# Designing a minibinder for a divergent AAA domain protein from Bacteroidales

Target sequence: MSLVSTLKNNVLSLKEIMERLSLTGRDNFITGYLNPAMKDGLIEQTHPENPKHPKQKYRLTDKGKDLLKQ

Starting binder: QNSIEKALSSGEFSSESAAMVLILYIFEIFDEKGDKKLAKQIAKMAIKFYKDEFKKNPKDSIKQIIKMFEKALKEIEKN

Here is the predicted structure of the unmutated complex.
């Protein structure tokens, strides 16, 4: 069984991702990386009904996981 | 690993989108599985892949992607 098939759909906030990557420039990260990945259907928001939800987090979609499995 | 490299080479997704998938994957492996060794291996593979892409197409966006993985690798090694 591949490692990918055991993924638990970990969720991370924007702050958590940026801090671990030592990034600044929240808007540049959103427009340059986060939005394109969501547009491609590879990552998704936990609260898609409210994009500015105060507890918003991000996770891999099934399509994103499939990219890792192939 | 080979499937990741194949998907990255297909051109179906932008370098930025694929990098986000790999970043979230690395963090899940490290955070949820505790598999520091595998998380490091994937980060190093991504660095190598994007350095090779930079040689073919020296875009600033690819340089930034390499830096992101280098910082992720440092965080993994620190913990």

All structures and binding outcomes here come from prediction, and none has been measured.

## The binder's helix 2 and its neighbours

Step 1. Will Glu16Gln let the binder engage the target more strongly?

Result: No, it is predicted to bind about as strongly, and the starting design remains the parent. Both side chains rest against target Gly32 and Tyr33, so the negative charge seems dispensable here.

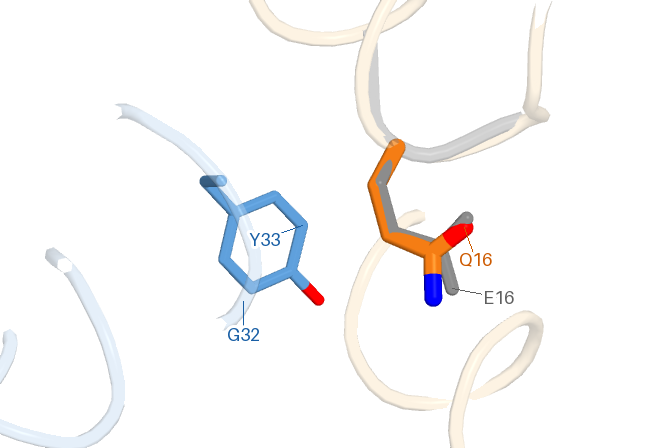
Glu16Gln beside target Gly32 and Tyr33, with the old side chain gray, the new one orange and target residues blue. Each close-up shows one of several predicted models, with close polar atoms joined by dashes; the text goes by what most predictions agree on, which may be fewer bonds.

Step 2. Suppose Ser17Ala+Met20Ala were introduced into the binder. What would happen?

Result: Probably little change in predicted binding, so the parent stays. Ala17 still touches target Pro36 and Ala37 but gives up serine's hydrogen bonds, including that to Asp40. Ala20 keeps Tyr33 and loses Phe29 and Ala37. New contacts from binder Ala19, Val21 and Leu24 may compensate.

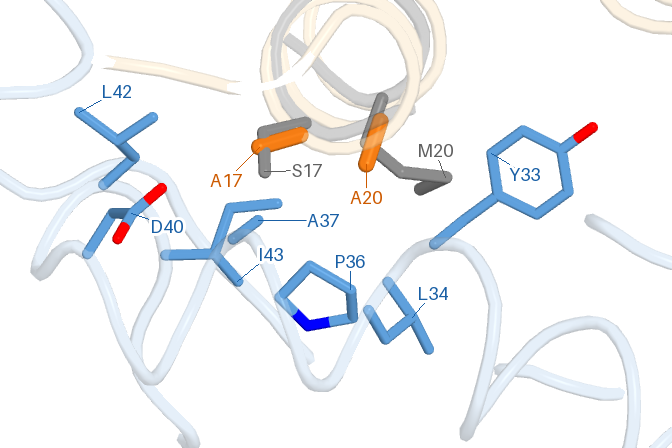
Ser17Ala+Met20Ala near target Tyr33, Pro36, Ala37 and Asp40.

Step 3. Does Glu16Gln+Glu32Ser+Lys71Asn favour binding or disfavour it?

Result: The prediction favours it, and this becomes the parent. In helix 4, Asn71 hydrogen-bonds to the backbone of target Leu21, whereas lysine bonded to that of Ser22. Ser32 only grazes target Asn10, and Gln16 keeps Tyr33. A short, neutral amide may suit this exposed backbone near target Arg20, but no single replacement can take the credit.

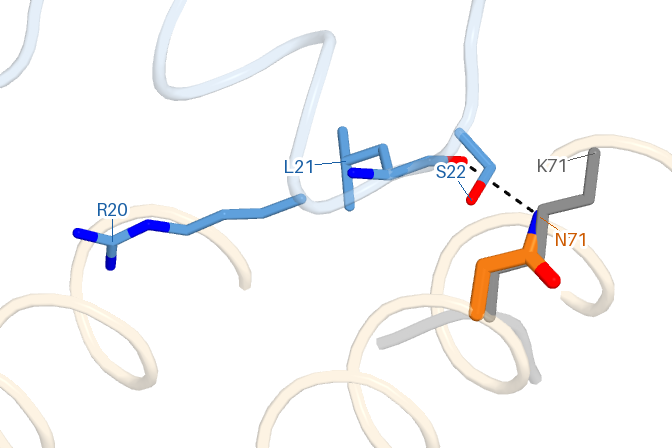
Lys71Asn beside target Arg20, Leu21 and Ser22.

Step 4. Will Met20Ala by itself strengthen the binder's hold?

Result: No, the predicted hold is weaker, and the parent stays. Methionine reaches among target Phe29, Tyr33, Leu34, Ala37 and Ile43, while alanine meets only Tyr33. Leaving this hydrophobic hollow unfilled probably carries a cost, though step 2 suggests that the surrounding sequence can offset it.

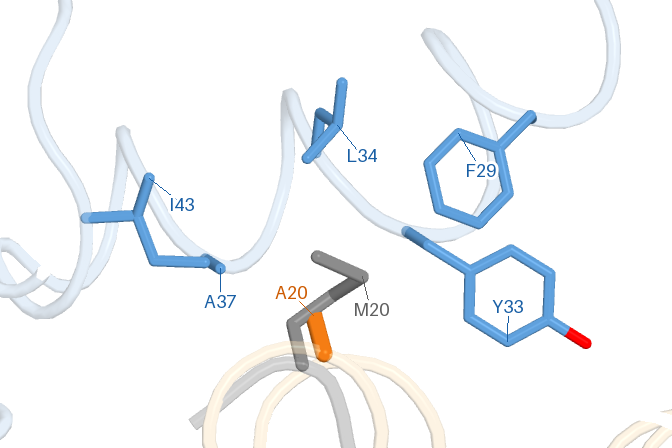
Met20Ala among target Phe29, Tyr33, Leu34, Ala37 and Ile43.

## Around target Tyr33 and the nearby strands

Step 5. Suppose the binder carried Asp31Asn+Ile65Val+Met68Gln. How would it fare?

Result: Predicted binding would weaken greatly, so the parent stays. The variant cannot be placed reliably on the target, leaving its contacts unknown. In the parent, Asp31 forms a salt bridge with target Arg20, Ile65 touches Tyr33, and Met68 lies against Leu21, Leu23 and Tyr33. Removing both a charge pair and nonpolar surface may be too much at once.

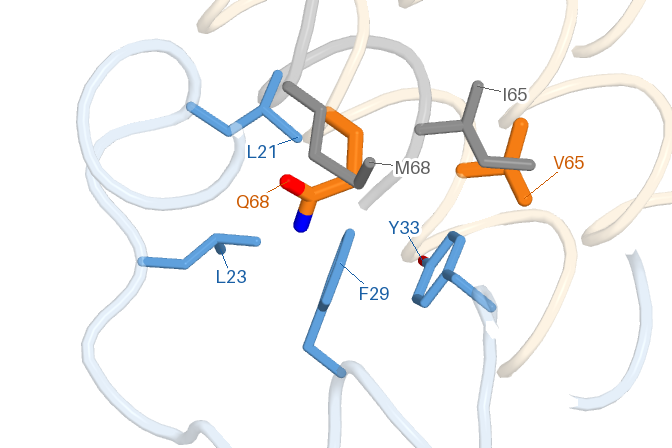
Met68Gln and Ile65Val near target Leu21, Leu23, Phe29 and Tyr33.

Step 6. Is Ser61Leu+Gln64Leu+Ile65Trp favourable or unfavourable?

Result: Strongly unfavourable in the prediction, and it is dropped. Leu61 and Trp65 both meet target Tyr33 and Leu64 brushes it, while binder Gln16 loses it and binder Leu24 loses target Arg59. Added bulk along helix 4 may shift the binder, but the contacts hardly explain so large a decline.

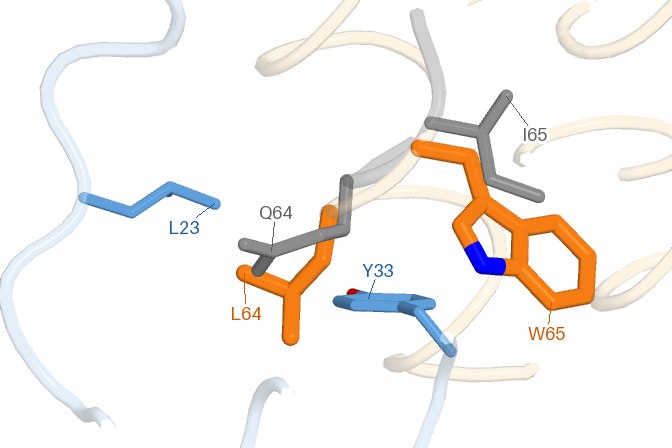
Gln64Leu and Ile65Trp beside target Leu23 and Tyr33.

Step 7. Will Ser14Asn+Leu24Phe+Ile65Met make the binder engage more strongly?

Result: No, less strongly by prediction, and the parent stays. Phe24 keeps leucine's partners, target Ile17, Ile43, Arg59 and Leu60, and adds Leu12 and Tyr58. Met65 still meets Tyr33, and Asn14, in a loop, grazes Asp40. The contacts do not explain the decline, so a wider reach is no guarantee of a better fit.

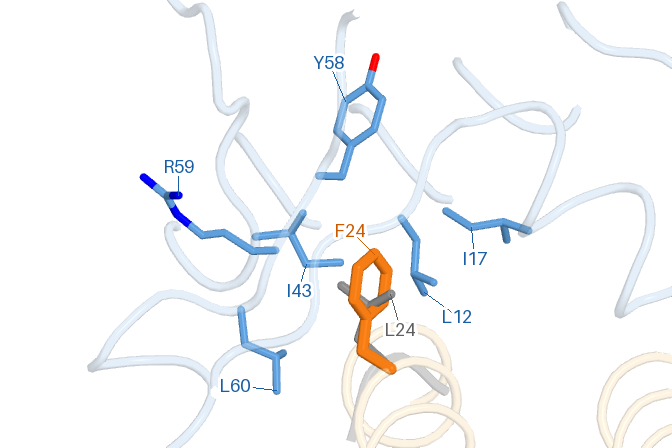
Leu24Phe among target Leu12, Ile17, Ile43, Tyr58, Arg59 and Leu60.

## The flanks near target Leu68 and Arg20

Step 8. What would happen to binding if Ser3Val+Phe13Tyr were introduced?

Result: Hardly any change is predicted, and the pair is not kept. Val3, in helix 1, trades a hydrogen bond to the backbone of target Lys69 for contact with Leu68. Tyr13 keeps the loop's contacts with target Asp40, Leu42, Lys63 and Leu67, and its hydroxyl allows a hydrogen bond to Lys63. These changes may offset each other or simply matter little.

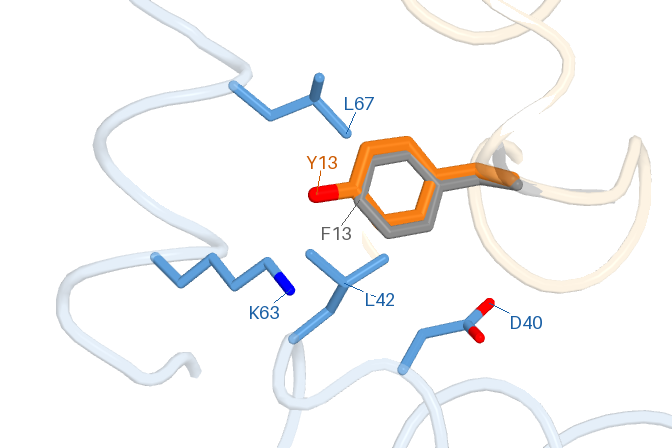
Phe13Tyr beside target Asp40, Leu42, Lys63 and Leu67.

Step 9. Does Glu75Trp favour or disfavour binding?

Result: It favours predicted binding and becomes the parent. Both residues touch target Arg20 from helix 4, but the glutamate's salt bridge in the starting design is already absent in the step 3 design. Tryptophan's broad ring may cover the arginine better and could offer a cation–π interaction. Because this replacement comes alone, the gain belongs to it.

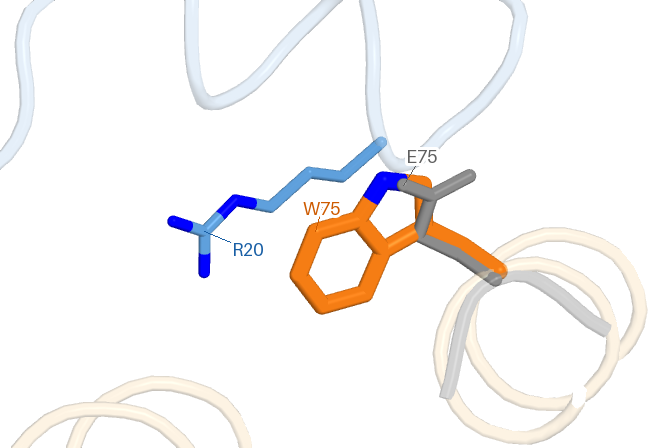
Glu75Trp beside target Arg20.

Step 10. Will Gln1Tyr+Leu24Phe+Tyr25Trp tighten the binder's grip?

Result: No, the predicted grip is far weaker, and the parent stays. Tyr1 skims target Leu68, Phe24 again adds Leu12 and Tyr58, and Trp25 extends beyond Leu68 to Leu3 and Leu7. Larger rings side by side may crowd helix 2. Phe24 has now appeared in two weaker variants, though never alone.

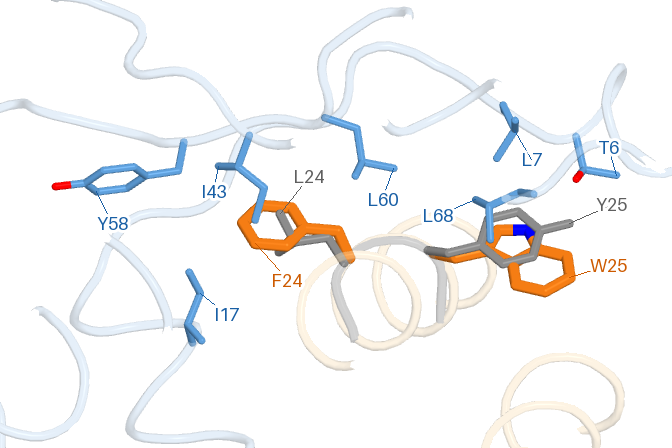
Leu24Phe and Tyr25Trp near target Leu7, Ile17, Ile43, Tyr58, Leu60 and Leu68.

Step 11. Suppose Asn71Lys+Trp75Glu restored the starting residues at these positions. What would follow?

Result: Binding would probably weaken, according to the prediction, so the parent stays. Lys71 touches target Leu21 and Ser22 but lacks asparagine's backbone hydrogen bond. Glu75 meets Arg20 without an aromatic face. This agrees with step 9, although the share due to position 71 is unclear.

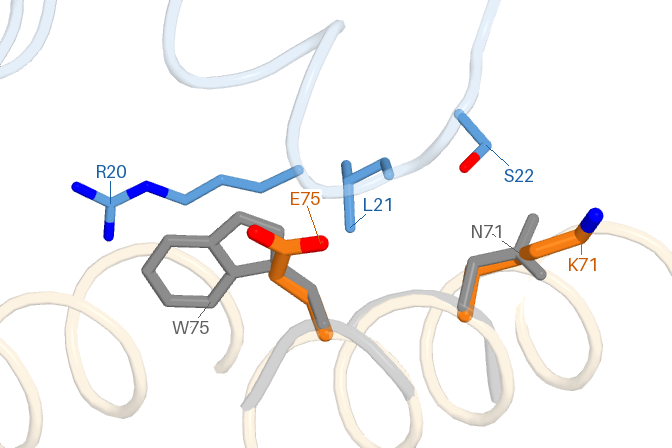
Asn71Lys+Trp75Glu beside target Arg20, Leu21 and Ser22.

Step 12. Does Ala7Phe+Leu22Val help binding or hinder it?

Result: It is predicted to help, and this becomes the parent. Ala7 scarcely reached target Leu67, whereas Phe7 lies against both Leu67 and Leu68. Position 22 only brushes Leu68 before and after. Binder Tyr25 gains target Leu60, and binder Glu28 gains a salt bridge with Lys65, while some other contacts fade. Covering the leucines is a plausible cause, but Phe7 is not tested alone.

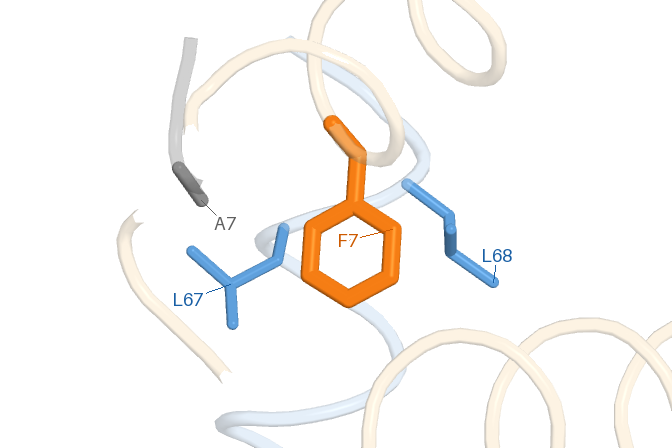
Ala7Phe beside target Leu67 and Leu68, with the old binder laid onto the new pose.

## Along the central helix and its supports

Step 13. Will Phe27Ile+Ser32Ala let the binder engage more strongly?

Result: No, weaker binding is predicted, and the parent stays. Phe27 spans target Leu12, Arg20 and Leu21, but the shorter isoleucine misses Leu21. Ala32 gives up a faint contact with Asn10. Losing the ring seems the likelier cause, despite a new hydrogen bond from binder Gln64 to target Tyr33.

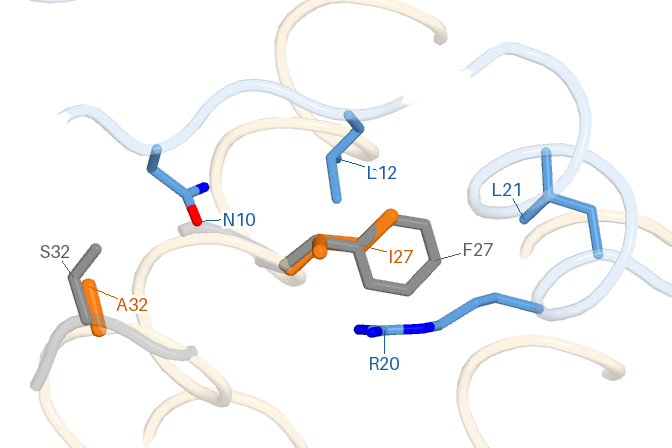
Phe27Ile+Ser32Ala near target Asn10, Leu12, Arg20 and Leu21.

Step 14. Suppose Phe13His+Ser17Asn+Phe27Arg were introduced. How would binding respond?

Result: It is predicted to weaken sharply, and the variant is dropped. His13 gains a hydrogen bond to target Asp40 but loses Leu67. Asn17 keeps hydrogen bonds to Asp40 and the Ala37 backbone. Arg27 loses Leu21 and puts a positive charge close to target Arg20. Repulsion and reduced hydrophobic cover may both contribute.

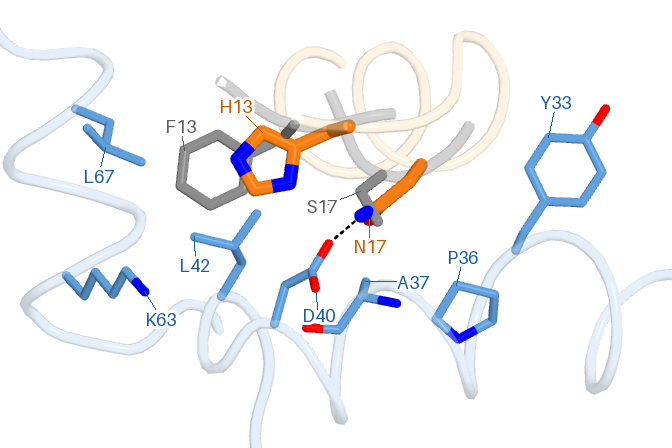
Ser17Asn and Phe13His near target Pro36, Ala37, Asp40, Leu42 and Leu67.

Step 15. Does Phe7Ile+Leu24Glu favour binding or disfavour it?

Result: The prediction disfavours it, so the parent stays. Ile7 still touches target Leu67 and Leu68. Glu24 loses Ile17 and brings a carboxylate against Ile43 and Leu60 on the target's strands. Shielding a charge from water without a partner is usually costly, which makes Glu24 the likelier cause.

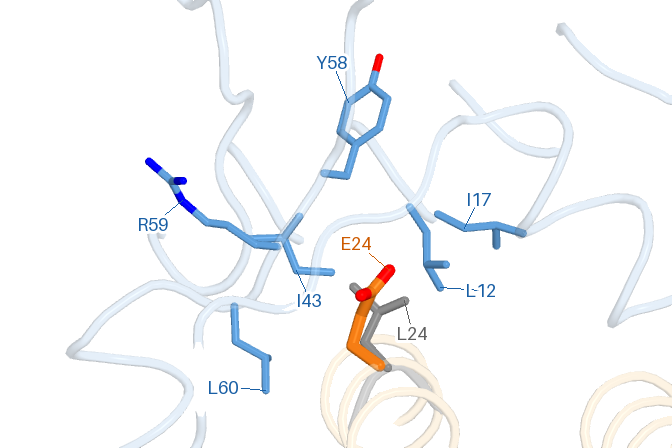
Leu24Glu among target Ile17, Ile43, Tyr58, Arg59 and Leu60.

Step 16. Will Met20Ala+Trp75Tyr give stronger engagement?

Result: No, predicted binding is about as strong, and the parent stays. Ala20 loses target Phe29 and Ile43, while Tyr75 keeps a ring against Arg20. As in step 2, binder Val21 picks up Ile43, which may cushion the loss of methionine.

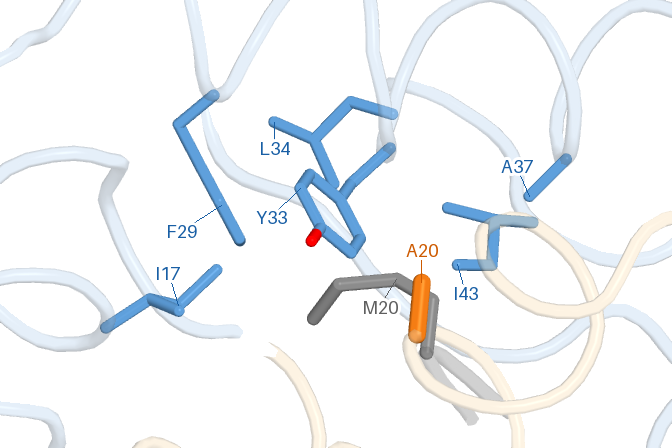
Met20Ala among target Phe29, Tyr33, Leu34, Ala37 and Ile43.

Step 17. Suppose the binder took on Ser3Pro+Ser17Ala+Asn71Arg. What would happen?

Result: Little change is expected, and the parent stays. Pro3 still touches target Lys69 and Gln70, Ala17 rests on Pro36 and Ala37, and Arg71 meets Leu21. All give up their predecessors' hydrogen bonds, so those bonds appear dispensable in this design.

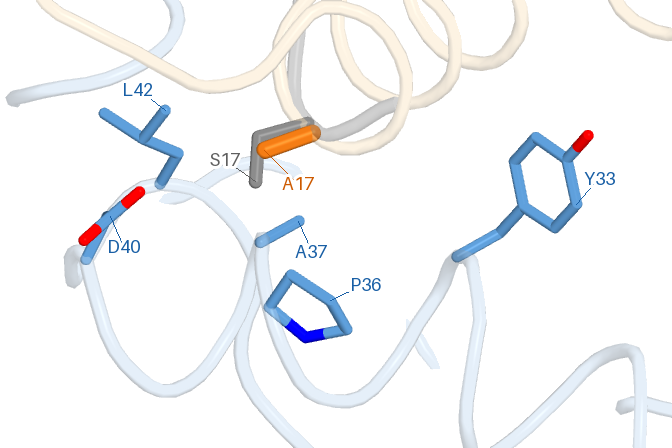
Ser17Ala near target Pro36, Ala37 and Asp40.

## What this target wants from a binder

The best design is that of step 12, carrying Ala7Phe+Glu16Gln+Leu22Val+Glu32Ser+Lys71Asn+Glu75Trp. It is predicted to bind far better than the start, with a confidently modelled interface.

Final binder: QNSIEKFLSSGEFSSQSAAMVVILYIFEIFDSKGDKKLAKQIAKMAIKFYKDEFKKNPKDSIKQIIKMFENALKWIEKN

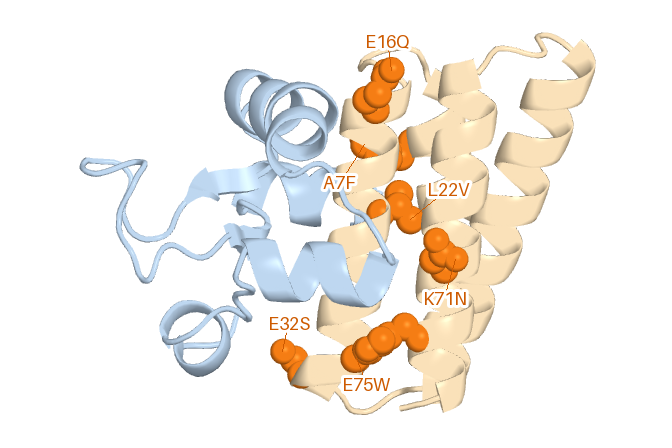
The final complex, with the target pale blue, the binder pale orange and side chains that differ from the start as orange spheres.

The predictions favour a hydrophobic face on helix 2, with binder Val21, Leu24 and Tyr25 covering target Ile17, Leu42, Ile43, Leu60 and Leu68. Leucine fits position 24, where variants with phenylalanine or glutamate fare worse, always alongside other replacements. Binder Met20 fills the hollow by target Phe29 and Tyr33, although alanine is tolerated in some combinations.

On the flanks, the predictions favour aromatic rings. Binder Phe7 and Phe13 cover the patch formed by target Leu42, Leu67 and Leu68, while binder Phe27 and Trp75 lie against target Arg20, which also pairs with binder Asp31. Trp75 is the only gain traced to a single replacement, and tyrosine appears acceptable at 13 and 75. Binder positions 3, 16, 17 and 71 are more permissive.

The predictions argue against burying a charge at binder position 24, placing a positive charge at 27, adding bulk at 24 and 25 together, and either crowding or stripping the nonpolar face of helix 4 beside target Tyr33. These cautions rest on combined replacements, so each position's share remains an inference.